# A helical minibinder on the sheet of holo-[acyl-carrier-protein] synthase

The starting design is an 88-residue, three-helix minibinder lying against the β-strands of its target, holo-[acyl-carrier-protein] synthase from Sutterellaceae. All structures and binding outcomes here are computed predictions, with no measurements behind them.

Target sequence: MIRGIGCDVVEVSRVADVLGKHGERFVERLLTENERPLYRKRKALGDSHALAFVASRWAVKEAVSKALGTGIAEDVTFQSMEVMHNAKGAPLMLFKDPLKERLMQEGLFVHVSITDEKSVVAAFAVAEQRS

Starting binder: QREEERRAKLREFAKLRERVLEEFLEALRSASSPDAKKDVEEAQEKLLEIVEQTPATSSLIKKLAKQFKEVVKILKRIKREEEEEEEQ

This is the structural model for those sequences.
Amino acid sequence: MIRGIGCDVVEVSRVADVLGKHGERFVERLLTENERPLYRKRKALGDSHALAFVASRWAVKEAVSKALGTGIAEDVTFQSMEVMHNAKGAPLMLFKDPLKERLMQEGLFVHVSITDEKSVVAAFAVAEQRS
Amino acid sequence: QREEERRAKLREFAKLRERVLEEFLEALRSASSPDAKKDVEEAQEKLLEIVEQTPATSSLIKKLAKQFKEVVKILKRIKREEEEEEEQ
Repeated sequence: MIRGIGCDVVEVSRVADVLGKHGERFVERLLTENERPLYRKRKALGDSHALAFVASRWAVKEAVSKALGTGIAEDVTFQSMEVMHNAKGAPLMLFKDPLKERLMQEGLFVHVSITDEKSVVAAFAVAEQRS
Repeated sequence: QREEERRAKLREFAKLRERVLEEFLEALRSASSPDAKKDVEEAQEKLLEIVEQTPATSSLIKKLAKQFKEVVKILKRIKREEEEEEEQ
């Protein structure tokens, strides 16, 4: 059963604006400690890679938060969600407690899809309730 | 001619965008519980905004179409599994 869905679009120029105003503090708020090394690797490749990485994480986390029904609120925070990749390179959502435990107890599984271009990232999330 | 070829590509992209969006919205309505009706309506509005803001000539349209097809597969699987559970 579909419990909820979310989608979000983040323009890369918006990321550039936010980083220009707030610097790396925004990145520290958005990314978990496990995601920050991935960001730094992309930043070493160039600013455009860093901006795209931030845009993708922002869009996915916003989409997932909408699929879970609250937006970024309560136990759904930027720090309670991590976006890693599985062995095939597809995005893999990981959750931290107390959110992780709540999703397990409710039988919720979250599917994500990310599409990106030079200037825009679009993200989808589906929260599936399993029996 | 080059202009005619470009216009034909534009029409093809617009048809792809429209068909994939319609198929996605149908799958979403079919797989969602009645309790999720408000969430479904909000997602439909957001999806329409994304599609309308995305130029038909953009390579992003092809990527969005693939993304929607992937999501449609997930939605159809969830519906099929729900129907199988009801039959048992």

Helix 3 supplies most of the interface, running from the target's Glu117 loop across Phe124 to the target's N-terminus. Helix 2 rests on target Cys7 and Val9, while helix 1 reaches target Phe124 and Ile2. Every mutation is in the binder and is judged against the incumbent, the best design so far.

## The C-terminal half of helix 3

Leucine in place of Glu82 is predicted to be deleterious. The glutamate only grazes target Met1, yet the variant cannot be placed reliably on the target. So slight a contact does not explain the result.

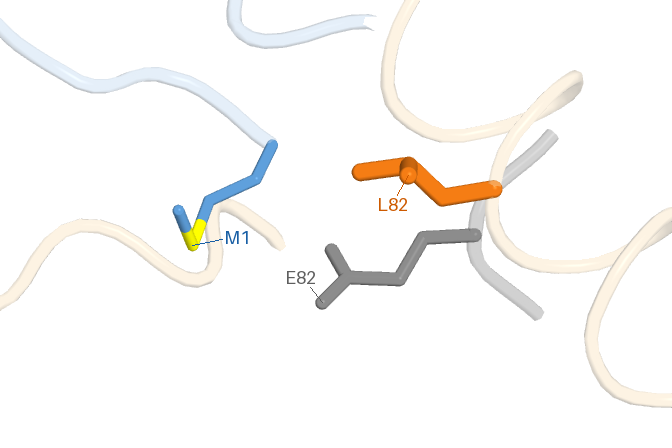
Leucine in place of Glu82 near target Met1, with the old side chain gray, the new one orange and the target blue. Here and below, any dashes link polar atoms that lie close in one sampled model; the text follows the consensus of the predictions, so the two can differ.

Asparagine in place of Ile78 is inferior by the score. The isoleucine nestles against target Met1, Ile2 and Glu128, whereas the variant has no dependable binding mode. A small polar amide probably covers this largely nonpolar patch poorly.

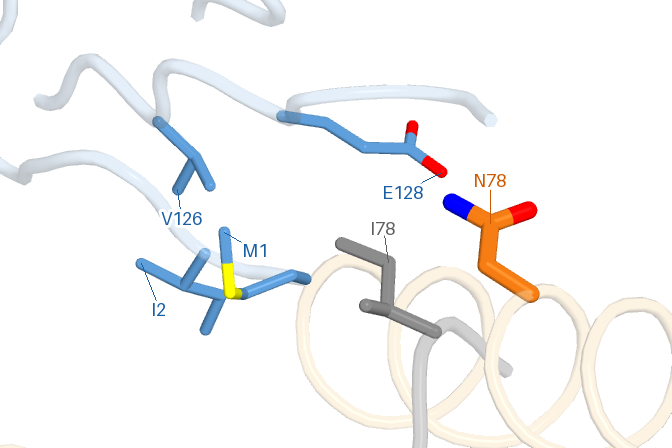
Asparagine in place of Ile78, laid onto the incumbent's pose, with target Met1, Ile2, Val126 and Glu128.

With lysine in place of Val71, the predicted effect is negative. Valine sits on the ring of target Phe124, and with lysine the binder's placement becomes uncertain. The likely cost is bringing a charge into a hydrophobic contact.

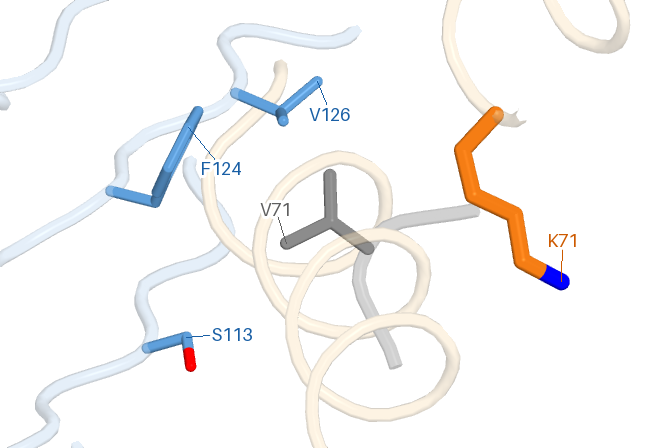
Lysine in place of Val71, laid onto the incumbent's pose, with target Ser113, Phe124 and Val126.

Histidine in place of Ile74 is predicted to destabilize the complex. Isoleucine leans on target His111, and the more polar imidazole may be a poor substitute, though the variant's geometry is too uncertain to show how. The starting design remains the incumbent.

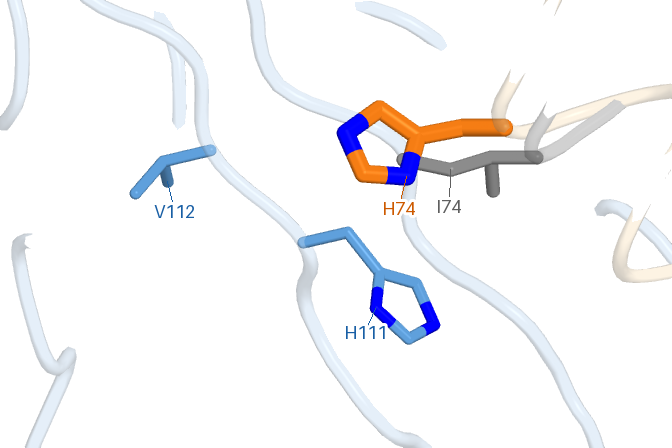
Histidine in place of Ile74, with target His111 and Val112.

## Helix 3 at the acidic loop and neighbouring strands

Alanine in place of Leu60, early in helix 3, is far superior by the score and is carried forward. Leucine presses against target Glu117, which alanine hardly reaches. Meanwhile, binder Lys46 gains contact with target Asp8, and binder Ile50 with target Phe124. Removing a bulky hydrophobe from beside the acidic loop plausibly lets helix 2 settle onto the sheet.

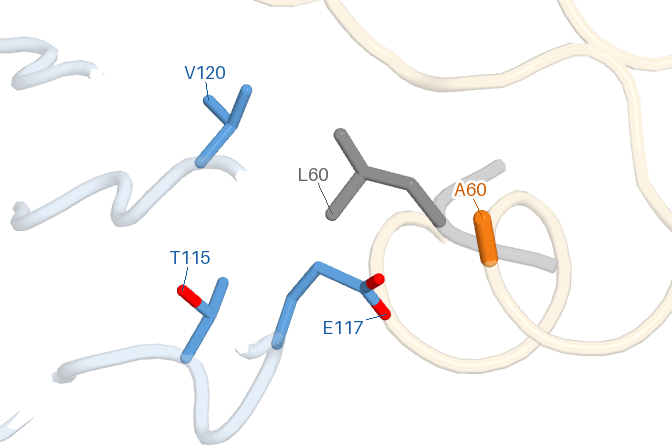
Alanine in place of Leu60, with target Thr115, Glu117 and Val120.

Leucine in place of Gln67, midway along the helix, is predicted to be deleterious. Glutamine hydrogen-bonds to the backbone of target Ser113 and Ala122 and lies against Thr115, Ala122 and Phe124. Leucine fits against target Ser113, Ile114, Thr115 and Ala122, but its side chain cannot form hydrogen bonds. In this background the packing apparently does not repay their loss, and glutamine stays.

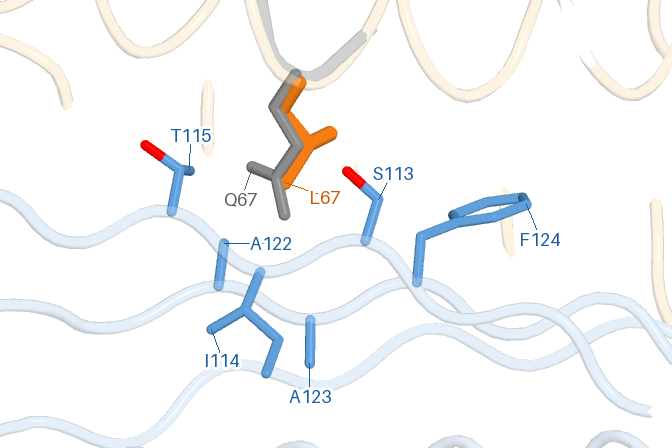
Leucine in place of Gln67, with target Ser113 to Thr115 and Ala122 to Phe124.

## Charged positions on helices 2 and 3

Arginine in place of Lys37 is predicted to be neutral and is not kept. Neither side chain holds a lasting contact with the target from this spot early in helix 2, and the charge is conserved.

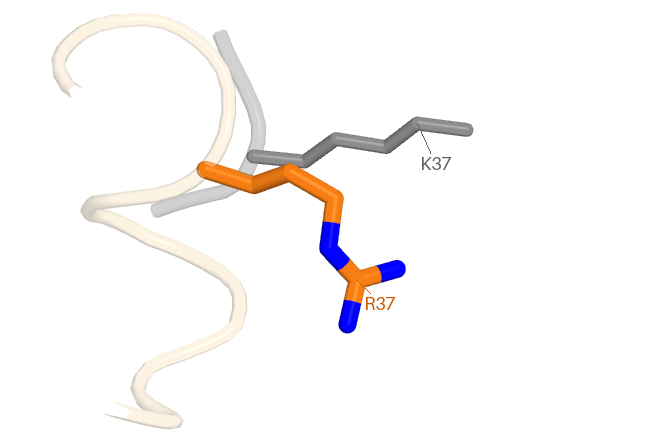
Arginine in place of Lys37, with no target residue near enough to draw.

Glutamine in place of Glu70, on helix 3, is level with the incumbent by the score, so glutamate remains. Both hydrogen-bond to target Ser113, suggesting that the charge is dispensable. Elsewhere, binder Ser33 and Asp39 gain backbone hydrogen bonds to target Ile2 and Ile5 respectively, while binder Leu28, Ile50 and Gln67 each lose some packing.

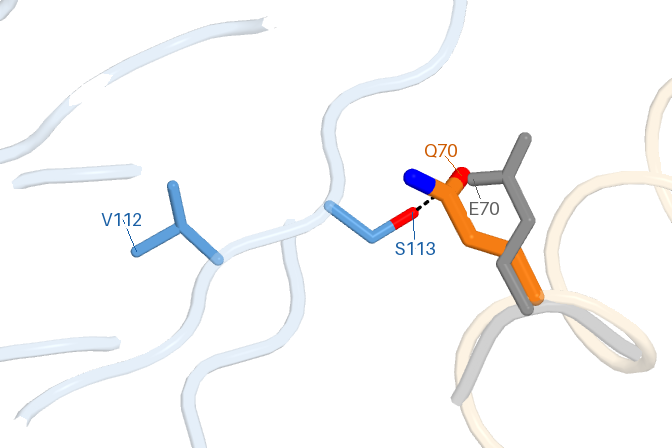
Glutamine in place of Glu70, with target Val112 and Ser113.

For tyrosine in place of Lys63, also on helix 3, the predicted effect is strongly negative. Lysine forms a salt bridge with target Glu117. Tyrosine instead lies against target Thr115 and Asp116, hydrogen-bonding to Asp116 and the Ile114 backbone. Binder Gln67 exchanges its backbone bonds for one to the side chain of target Ser113, and binder Ile50 leaves target Cys7. The lost charge pair and disturbed seating probably outweigh the new contacts.

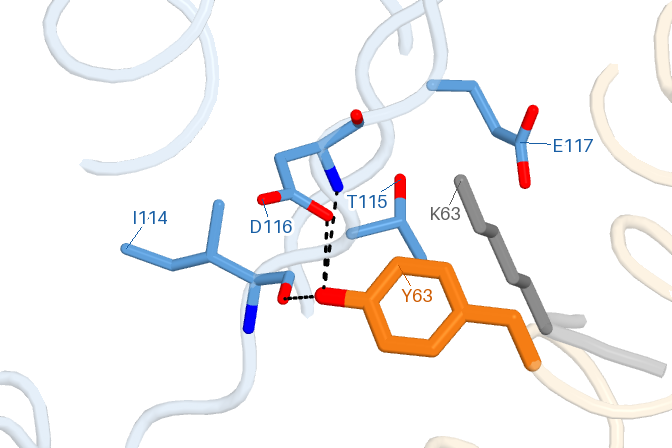
Tyrosine in place of Lys63, with target Ile114, Thr115, Asp116 and Glu117.

## Helix 2 and its flanking loops

Lysine in place of Gln53, at the end of helix 2, is predicted to stabilize the complex and joins the incumbent. It retains glutamine's contact with target Val9 and adds packing and a salt bridge with target Glu11. Binder Asp39 also engages target Ile5 and its backbone. That happened without net benefit in the Gln70 variant, so the charge pair is the likelier cause.

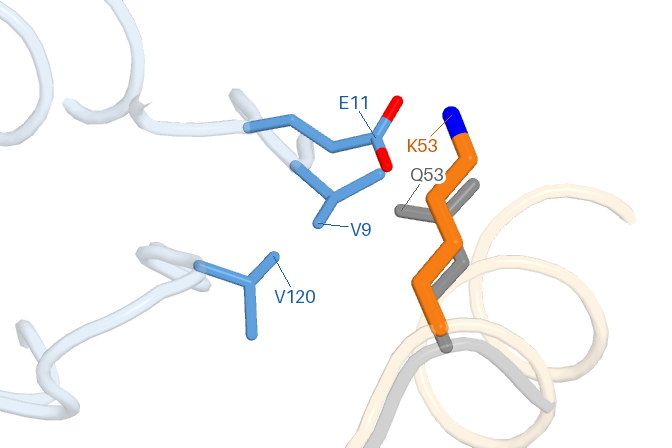
Lysine in place of Gln53, with target Val9, Glu11 and Val120.

Proline in place of Lys46 is predicted to be neutral, surprisingly for a mid-helix position, and is not adopted. Contact with target Cys7 survives, but the packing and salt bridge with target Asp8 go. Binder Gln67 also loses packing against target Ala122, and binder Glu82 its bond to the target's Met1 backbone. Relief from repulsion by target Lys66 may offset these losses.

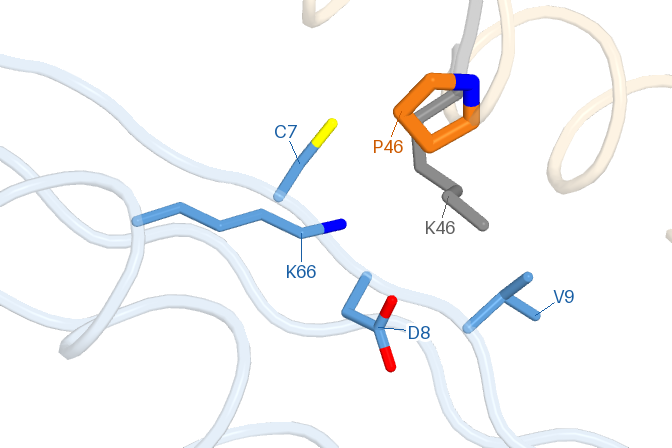
Proline in place of Lys46, with target Cys7, Asp8, Val9 and Lys66.

Tyrosine in place of Pro55, in the loop leading to helix 3, is far inferior by the score. Proline skims target Glu117, Ser119 and Val120, whereas tyrosine finds no stable partner. Binder Ala60 and Lys63 gain contacts with the acidic loop, but binder Lys53 comes off target Val9. Proline's compact, rigid ring may help keep the two helices positioned.

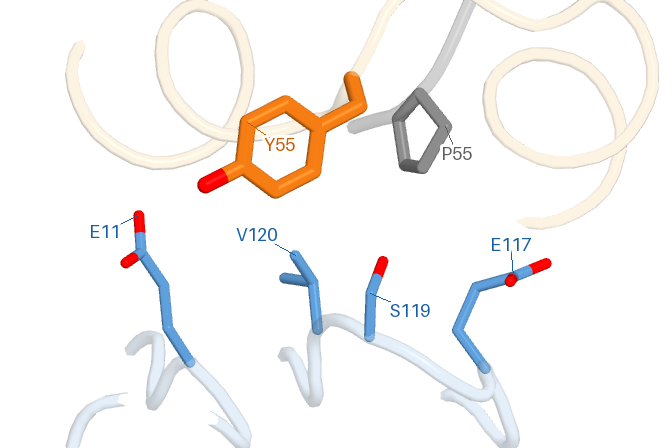
Tyrosine in place of Pro55, with target Glu11, Glu117, Ser119 and Val120.

Threonine in place of Ile50 is predicted to destabilize the complex. From helix 2, isoleucine spans target Cys7, Val9, Ala122 and Phe124. Threonine merely brushes Val9 and Ala122, and binder Lys53 also loses target Val9. This hydrophobic patch seems to need a larger, nonpolar side chain.

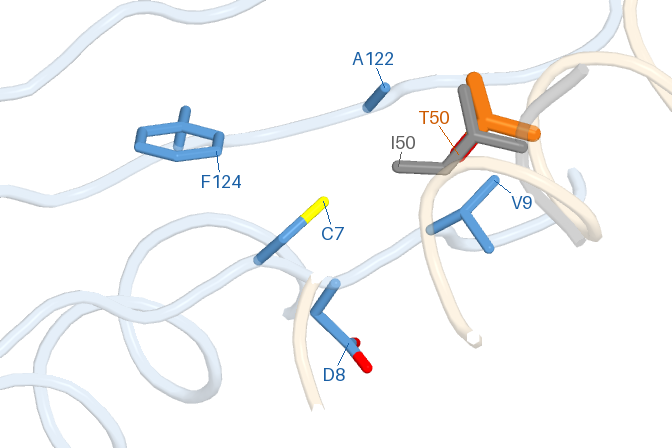
Threonine in place of Ile50, with target Cys7, Val9, Ala122 and Phe124.

Valine in place of Ala36, in the loop before helix 2, is predicted to be beneficial and is retained. Alanine scarcely reaches target Ile2, while valine rests against both Ile2 and Arg3. The added nonpolar surface probably accounts for the gain, even though binder Ile50 loses target Cys7.

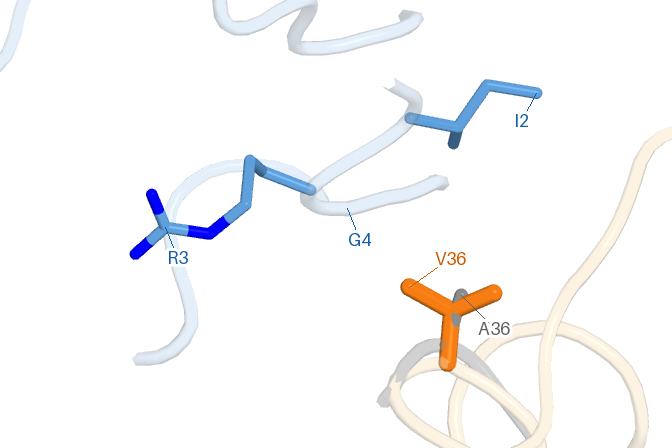
Valine in place of Ala36, with target Ile2, Arg3 and Gly4.

## Around target Phe124

Leucine in place of Gln67, now in a binder carrying Lys53 and Val36, is predicted to be neutral, and glutamine stays. Backbone hydrogen bonds give way to the same packing as before, and binder Ile74 additionally reaches target Val126. Better anchoring elsewhere may make those bonds less important; the contacts at position 67 alone do not explain the difference.

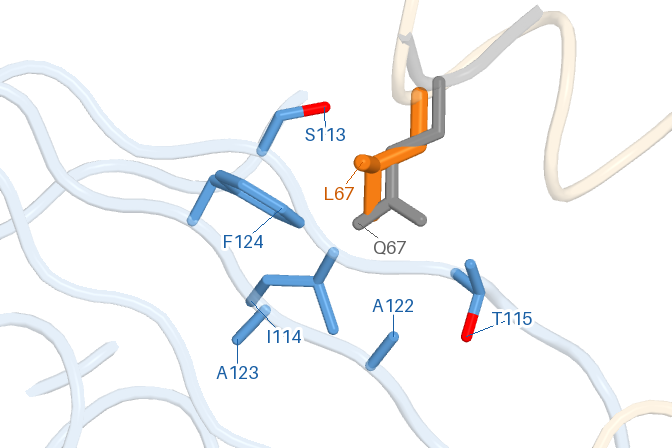
Leucine in place of Gln67, with target Ser113, Ile114, Thr115, Ala122 and Phe124.

With alanine in place of Leu47, on helix 2, the predicted effect is positive, and the variant becomes the incumbent. Leucine touches target Phe124, while alanine makes no persistent target contact, and binder Ile74 gains target Val126. Since that gain also accompanied the neutral Leu67 variant, relief of crowding around Phe124 is a plausible, though unproven, explanation.

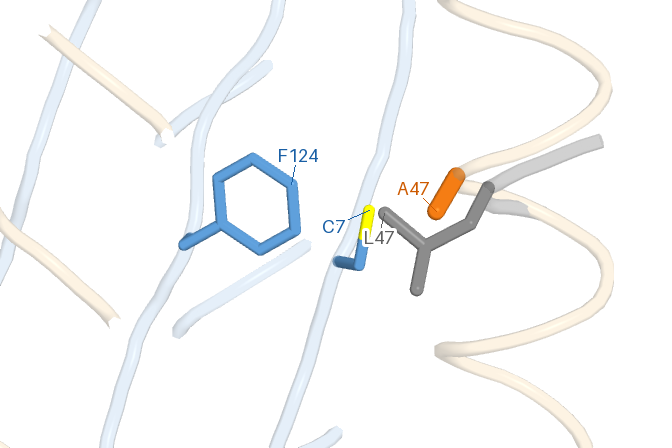
Alanine in place of Leu47, with target Cys7 and Phe124.

## The loop after helix 1

Serine in place of Pro34 has essentially no predicted effect and is not kept. Neither residue steadily engages the target, and the loop appears to tolerate the extra flexibility.

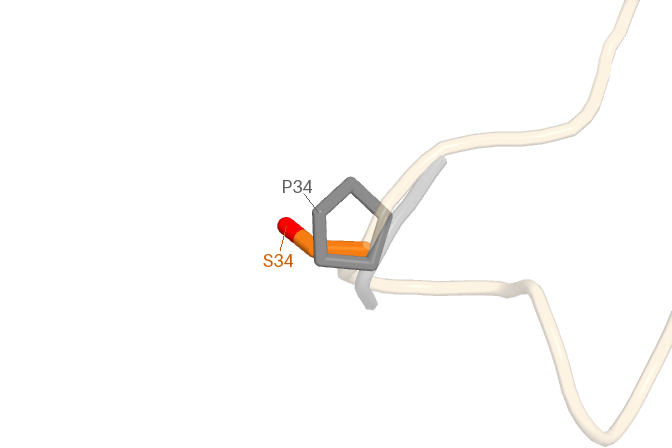
Serine in place of Pro34, with no target residue near enough to draw.

## The interface as a whole

The best design combines Val36, Ala47, Lys53 and Ala60. It is far superior to the start by the score, and its interface is modelled with confidence.

Final binder: QREEERRAKLREFAKLRERVLEEFLEALRSASSPDVKKDVEEAQEKALEIVEKTPATSSAIKKLAKQFKEVVKILKRIKREEEEEEEQ

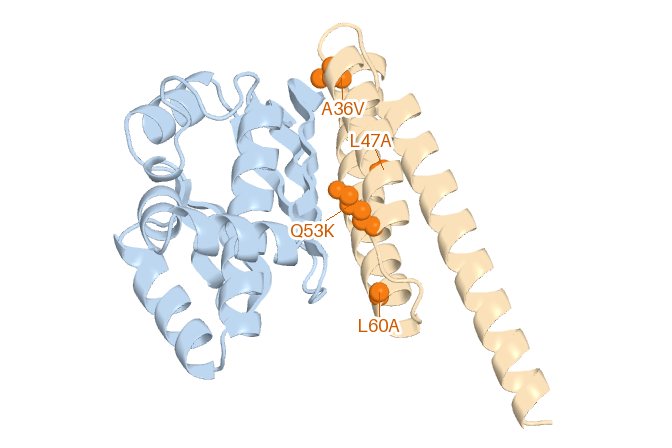
The final complex, with the target pale blue, the binder pale orange and side chains that differ from the start as orange spheres.

The predictions favor nonpolar coverage of the target's sheet: binder Ile50 and Val71 around target Phe124, binder Ile74 against target His111, and binder Ile78 and Val36 at the target's N-terminus. The polar or charged replacements tried at 50, 71, 74 and 78 are all predicted to be deleterious.

Among polar contacts, the predictions favor lysine at binder position 53 opposite target Glu11, and lysine over tyrosine at 63. Glutamine at 67 bonds to the target's backbone, although its advantage over leucine depends on the background. Position 70 accepts either glutamate or glutamine.

Extra contacts do not always improve predicted binding. The models prefer alanine to leucine at binder positions 47 and 60, keep glutamate over leucine at 82, and favor proline at 55. Above all, they argue against bulky hydrophobic or aromatic side chains beside the target's Asp116–Glu117 loop.